# Substitutions in a minibinder for an N-acetyltransferase domain-containing protein

The target is an N-acetyltransferase domain-containing protein from Pseudomonadota.

Target sequence: MSNWTDPPTLEGGHVTLRPLAPEDRDALLSAAADGRLWELFYTVAPGPETIDDWFAHAFRERGEGRGMPFAVLDAGGSVVGTTRYLRMNRAHRRVEIGGTFYAARAQRTGLNTEAKLLLLTHAFELLDCVCVQFRTDWFNKPSQRAIERLGVKLDGVLRGQRIMPDGRVRDTMVYSVLAHEWQGVKLNLETMLARGGRAK

Starting binder sequence: SELTEEEFILEMRRLFFRLMWEFARSGLSREERRERMRRAFEELFREHGRSAEEFEEIMEIILEQLEDFENDGYFDN

Predicted starting complex, target first:
Amino acid sequence: MSNWTDPPTLEGGHVTLRPLAPEDRDALLSAAADGRLWELFYTVAPGPETIDDWFAHAFRERGEGRGMPFAVLDAGGSVVGTTRYLRMNRAHRRVEIGGTFYAARAQRTGLNTEAKLLLLTHAFELLDCVCVQFRTDWFNKPSQRAIERLGVKLDGVLRGQRIMPDGRVRDTMVYSVLAHEWQGVKLNLETMLARGGRAK
Amino acid sequence: SELTEEEFILEMRRLFFRLMWEFARSGLSREERRERMRRAFEELFREHGRSAEEFEEIMEIILEQLEDFENDGYFDN
């Protein structure tokens, strides 16, 4: 098939992204339960009652060419979370990066920075994307700051975009990076990684 | 009560955002908001048999989030 359908393995110094597999179920459930993840009031990480539906949805989206889910492995080879391409559109050469959660223990490393570097490099340099999008909750200020620090530009706010499991109507921030902006964003990510992945 | 972990998380989210909405419409000080948030969550944890240790860990996260919104001017008219 094509690079748009065949999920790669992307390797860095701090992280490996490989295709999500059904056997990752218990590791991802454990990562979602690790101390802090369910304490983030904005994400919809799966729990014991929802993990099977979560996997079924991810694999259905992959089979239909709209998604590409990854297991995220730390330097020791342990599965510590997941991320994915979403809303893949080959005809318009666009993807979103999202569906991301990590165990709390992984959040103090350069893992997320390198994961984004690997995904953006693959999207722009192999998939030849013209645009990569990010979405996050209006209330999720840490996520907004993290995206904005990359040099990614706000497209707008989708007001009332979804109803969260807790009943709250969410406004969704939409950000994009364009192909002609990629080299500057790449330098930012590489600089953040060179400083040991420390958060400011 | 008989809440699963996922149901308890949803109850925490409902309480958090209800309070954020109330705070945005009130003239409470930073200290008053922290006191209201702590009292409400302490009651929620007690009602569902959650430990004081878990409560304190979660309150640390809640107060950090509240501070982010205060610094962004969310509660300013």

Every structure and outcome here is a computed prediction, untested by experiment.

## E6D, I9L and E54L

What is the expected effect of the binder substitutions E6D, I9L and E54L?

Binding is expected to stay about the same, so the starting design remains the incumbent. In the binder's first helix, the shorter Asp6 loses Glu6's hydrogen bonds to target Gly47 and Thr50 but gains a salt bridge to target Arg36. Leu9 adds contact with target Leu40, while position 54 makes no lasting contact. Gains and losses may cancel.

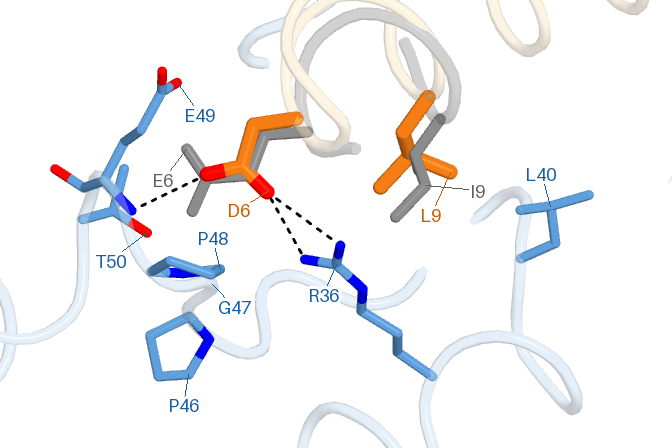
E6D and I9L near target Arg36, Leu40 and Glu49, with old side chains gray, new ones orange and target residues blue. These views use one predicted model apiece and draw its polar contacts as dashes; some don't hold up in repeat predictions, and the text doesn't count them.

## I58K and F69Y

How do I58K and F69Y affect recognition of the target?

Predicted recognition suffers, and the incumbent stays. In the binder's third helix, Ile58 has no stable contact, while Phe69 rests against target Trp138, Phe139 and Lys141. The candidate cannot be placed reliably, so its contacts are unknown. Tyrosine's hydroxyl may suit that largely aromatic patch poorly, but Lys58 could also be responsible.

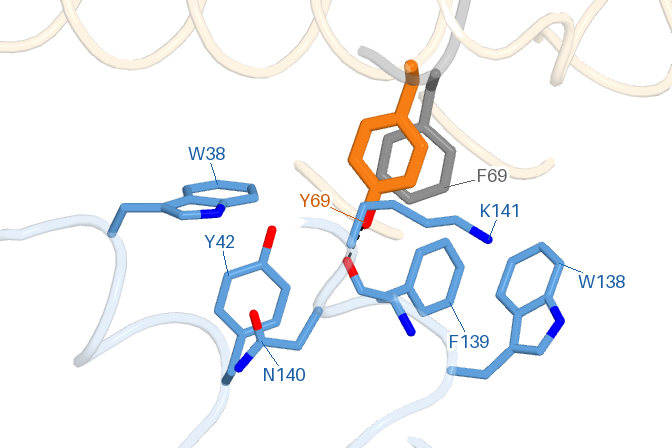
F69Y beside target Trp138, Phe139 and Lys141.

## L10Y, E54D and F69Y

How does a candidate with L10Y, E54D and F69Y bind compared with the incumbent?

It is predicted to bind far more weakly and is dropped. Again, no dependable bound arrangement emerges. The incumbent's Leu10 lies against target Pro165 and Asp166, where tyrosine may be too bulky. F69Y is now common to two losses, though neither isolates it.

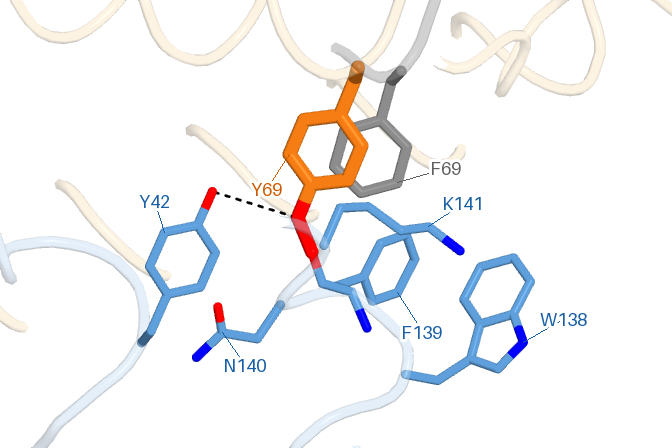
F69Y with target Tyr42, Trp138 and Phe139.

## I58M, F69K and D72F

Do I58M, F69K and D72F make the binder hold more tightly or more loosely?

More loosely, the prediction says, so none is kept. Lys69 puts a charge where phenylalanine meets the target's aromatic rings, and Phe72 replaces an aspartate that grazes target Lys141. A positive charge near that lysine may be unwelcome, but the candidate's placement is too uncertain to tell.

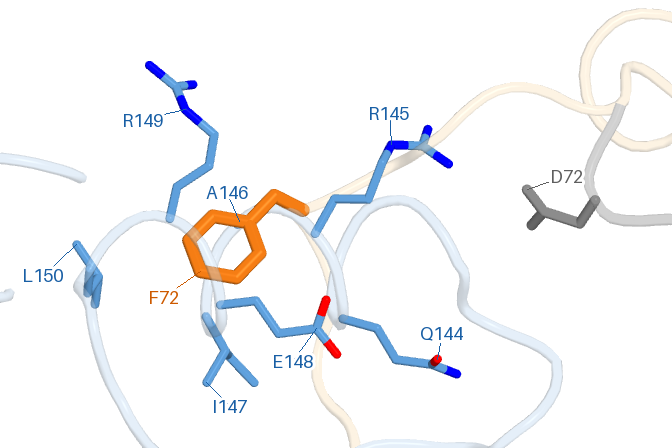
D72F, with the candidate laid onto the incumbent's pose and target Gln144 through Leu150 drawn.

## I9D, Q65H and F69I

After I9D, Q65H and F69I, does the binder bind more or less avidly?

Far more avidly, as modelled, and this candidate becomes the incumbent. Where Ile9 has no regular partner, Asp9 forms a salt bridge with target Arg36 and touches Leu40. His65 exchanges glutamine's hydrogen bond to target Tyr42 for packing against both Phe41 and Tyr42. Ile69 keeps only target Phe139 among phenylalanine's partners. The new charge pair and ring packing plausibly help, but their contributions cannot be separated.

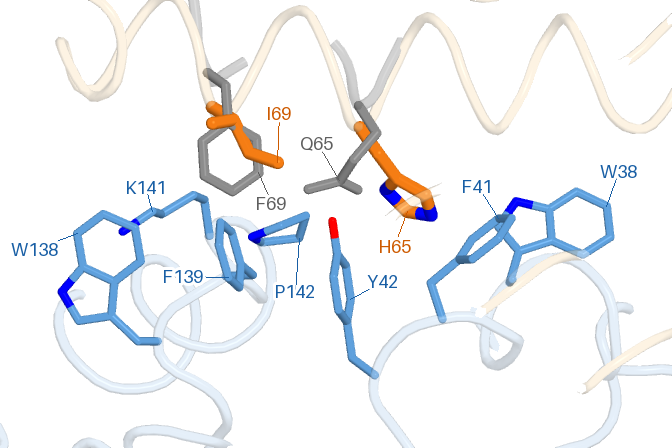
Q65H and F69I near target Phe41, Tyr42 and Phe139.

## E54W and Y74F

What do E54W and Y74F do to binding?

They impair predicted binding and are discarded. In the new incumbent, Glu54 forms a salt bridge with target Arg36, whereas Trp54 only brushes Arg36 and Leu37. In a binder loop, Phe74 retains tyrosine's contacts with target Trp138 and Phe139. The missing charge pair is a likely cost, although the lost hydroxyl may matter too.

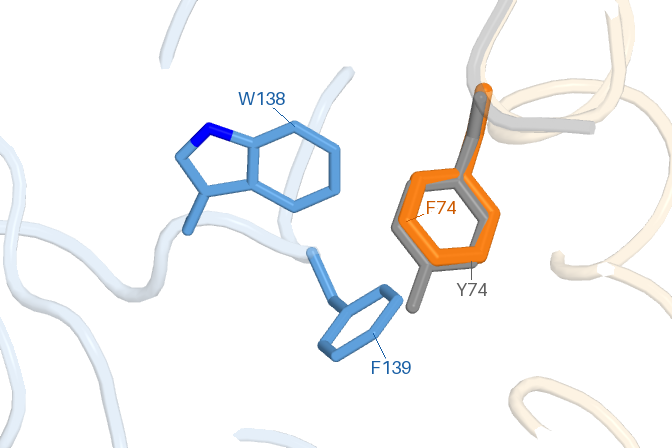
Y74F beside target Trp138 and Phe139.

## T4S and H65A

What effect on binding is expected from T4S and H65A?

They are expected to diminish it, so the incumbent stands. Thr4, near the binder's start, only skims target Glu49, and Ser4 has no persistent contact. Ala65 gives up histidine's packing against target Phe41 and scarcely reaches Tyr42, suggesting that a methyl group is too small to cover these rings.

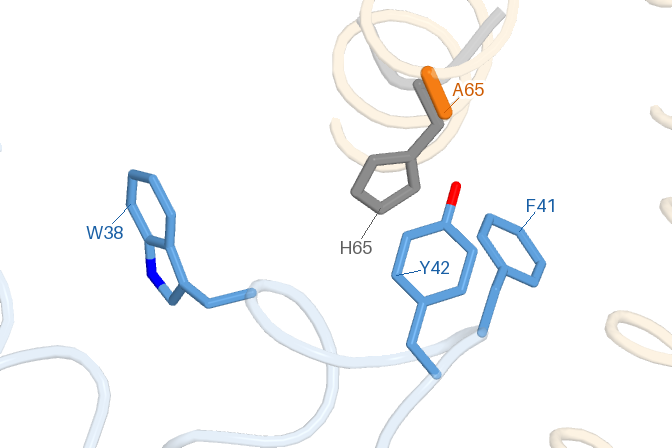
H65A near target Trp38, Phe41 and Tyr42.

## L10S, F16V and E54R

How does recognition respond to L10S, F16V and E54R?

It suffers greatly in the prediction, and the incumbent stays. No reliable complex is available, so any explanation rests on the old contacts. Ser10 and Val16 shrink side chains that cover target Pro165 and Phe41, respectively, while Arg54 reverses the charge that pairs with target Arg36. Any of these could hurt.

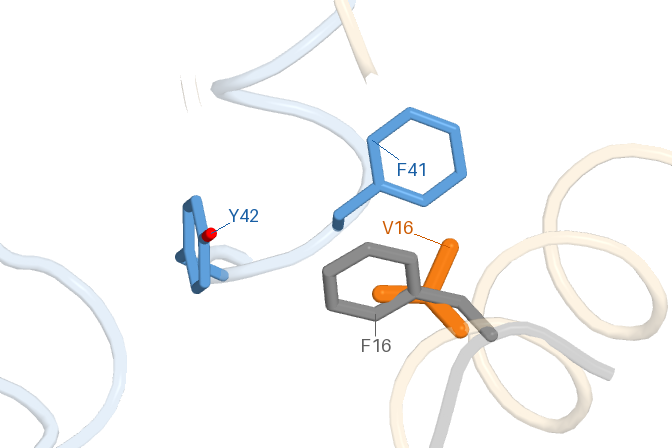
F16V beside target Phe41 and Tyr42.

## A40E, E43R and D68E

How does the candidate carrying A40E, E43R and D68E compare with the incumbent?

Its computed binding is weaker, and it is set aside. Positions 40 and 43, in the binder's second helix, have no sustained target contact before or after. Glu68 preserves Asp68's salt bridge to target Arg145 and contact with Pro142, but no longer meets Lys141. The longer acid may fit less well, or the other substitutions may affect the binder's own structure.

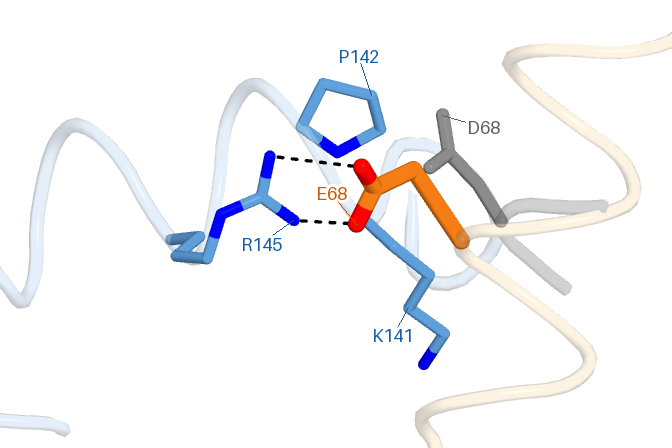
D68E with target Lys141, Pro142 and Arg145.

## E6D and F17Y

With E6D and F17Y, is binding tighter or looser than the incumbent's?

It is predicted to be looser, so neither is retained. Asp6 loses Glu6's hydrogen bonds to target Gly47 and Thr50 yet stays near the like-charged Glu49. Tyr17 gains a hydrogen bond to the backbone of target Phe41 but loses Phe17's contact with Tyr42. Binder His65 also gains a hydrogen bond, to target Tyr42. The new bonds apparently do not repay the losses.

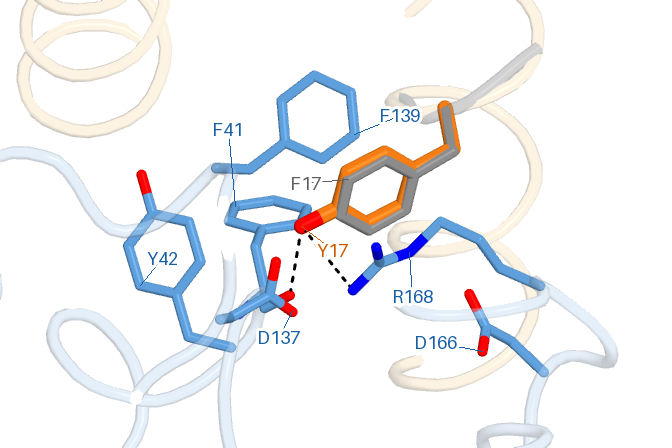
F17Y among target Phe41, Tyr42, Phe139 and Arg168.

## A52E and D72S

Is binding more or less avid after A52E and D72S?

More avid, by prediction, and both substitutions enter the incumbent. Position 52 does not engage the target in either form. Ser72 still touches target Lys141 but lacks Asp72's salt bridge to it, and binder Arg14 loses its hydrogen bond to the backbone of target Asp166. These contacts do not explain the gain.

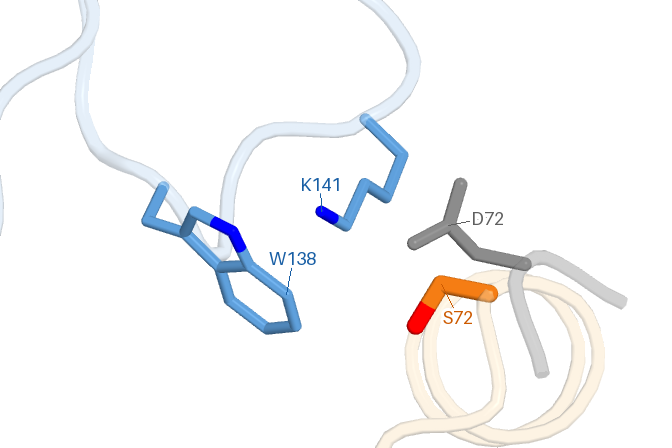
D72S near target Trp138 and Lys141.

## D9E, R13I and I69S

What happens to binding with D9E, R13I and I69S?

Modelled binding is severely impaired, and the incumbent stays. Glu9 keeps the salt bridge to target Arg36. Ile13 still meets target Leu40, Phe41 and Asp166, but removes a positive charge beside that aspartate. Small, polar Ser69 hardly reaches target Phe139, which Ile69 covers, and binder Glu6 loses contacts along target Gly47 to Glu49. Lost charge complementarity and nonpolar packing may both contribute.

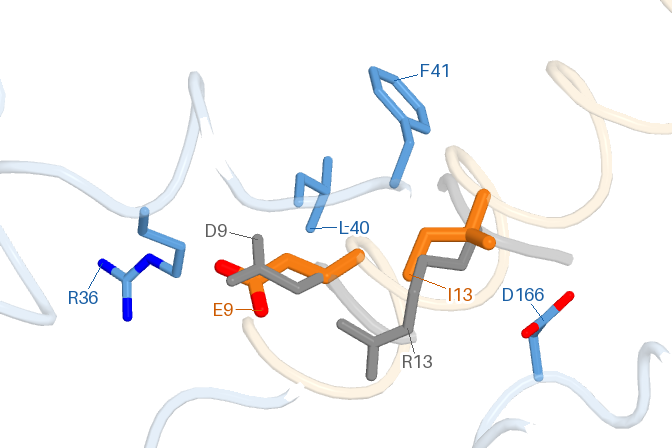
R13I and D9E with target Arg36, Leu40, Phe41 and Asp166.

## M20L and R50Q

What should be expected of M20L and R50Q?

They are expected to enhance binding, and the candidate becomes the incumbent. Leu20 settles against target Phe139, whereas Met20 has no consistent contact. Neutral Gln50 removes a positive charge from a binder loop near target Arg36. Binder Arg14 also regains its hydrogen bond to target Asp166, and binder Ile58 meets target Leu40. Added packing and reduced repulsion are both plausible causes.

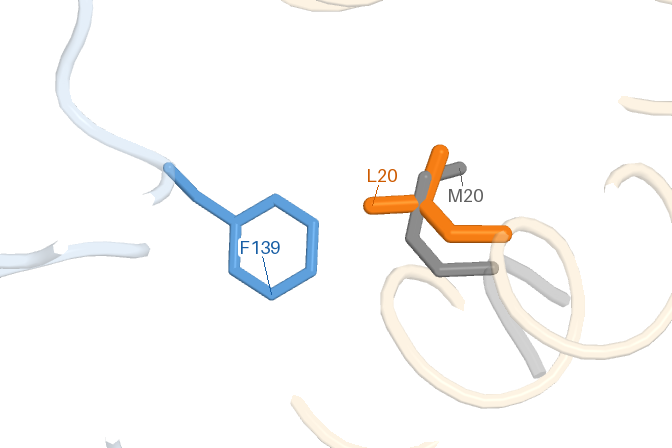
M20L beside target Phe139.

## E6Y, H65V and S72E

How well is the target recognised after E6Y, H65V and S72E?

Predicted recognition is much poorer, so the candidate is dropped. Tyr6 loses glutamate's hydrogen bond to the backbone of target Glu49 and only grazes Val44 and Pro165. Val65 touches target Tyr42 but, unlike histidine, misses Phe41, and binder Phe17 loses target Tyr42. Glu72 contacts target Lys141 as serine does. The changes at positions 6 and 65 seem the likelier causes.

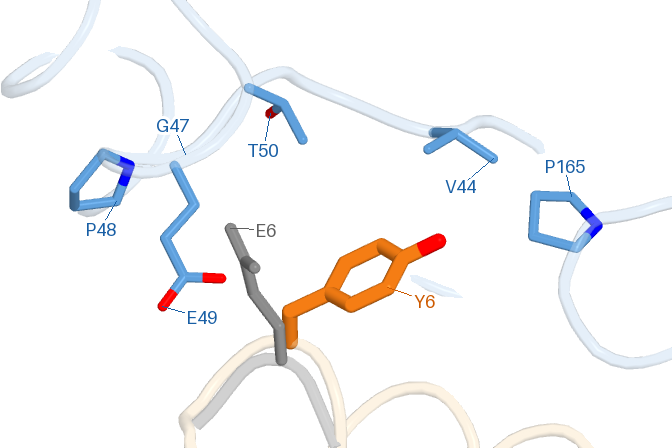
E6Y near target Val44, Glu49 and Pro165.

## F16W and Y74F

How does binding with F16W and Y74F compare with the incumbent's?

It is computed to be weaker, and neither substitution is kept. Trp16 lies against target Phe41 as Phe16 does, Phe74 keeps target Trp138 and Phe139, and binder Trp21 gains contact with that Phe139. The contacts offer no clear reason for the loss.

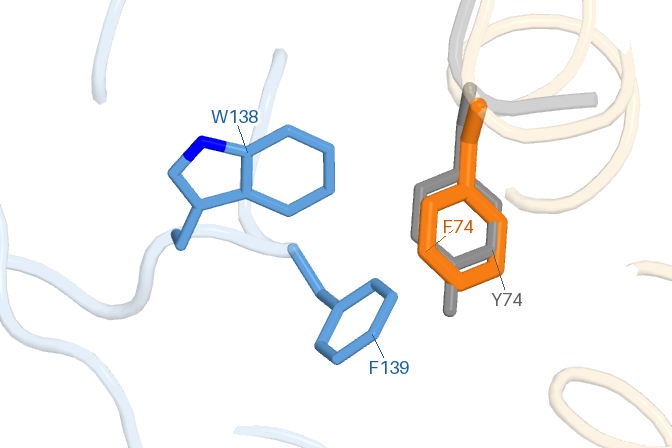
Y74F with target Trp138 and Phe139.

## The resulting design and what the target wants

The best design overall is the M20L and R50Q candidate, which also carries I9D, A52E, Q65H, F69I and D72S. It is predicted to bind far better than the start, with a confidently modelled interface.

Final sequence: SELTEEEFDLEMRRLFFRLLWEFARSGLSREERRERMRRAFEELFREHGQSEEEFEEIMEIILEHLEDIENSGYFDN

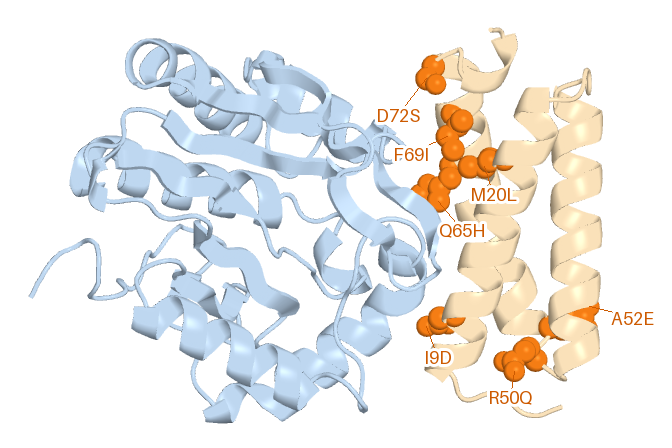
The whole final complex, with the target pale blue, the binder pale orange and side chains that differ from the start as orange spheres.

The predictions favor a binder whose first and third helices cover the target's aromatic residues. Binder Phe16, Phe17, Ile58, Ile62 and His65 gather around target Phe41, with Phe17 and His65 also reaching Tyr42. Target Phe139 takes nonpolar or aromatic partners in binder Phe17, Leu20, Ile69 and Tyr74, while binder Leu10 covers target Pro165.

Around this core, the predictions mostly favor complementary charges: acids at binder positions 5, 9 and 54 for target Arg36, binder Arg13 and Arg14 for target Asp166, and binder Asp68 for target Arg145. They also favor keeping binder Glu6, which hydrogen-bonds to the target backbone at Glu49. A salt bridge from position 72 appears dispensable.

They argue against positive charge near target Arg36, small side chains at binder position 65, polar or charged ones at 69, resizing Leu10 or Phe16, and removing Tyr74's hydroxyl. Because every candidate combines substitutions, each of these single-position preferences remains an inference.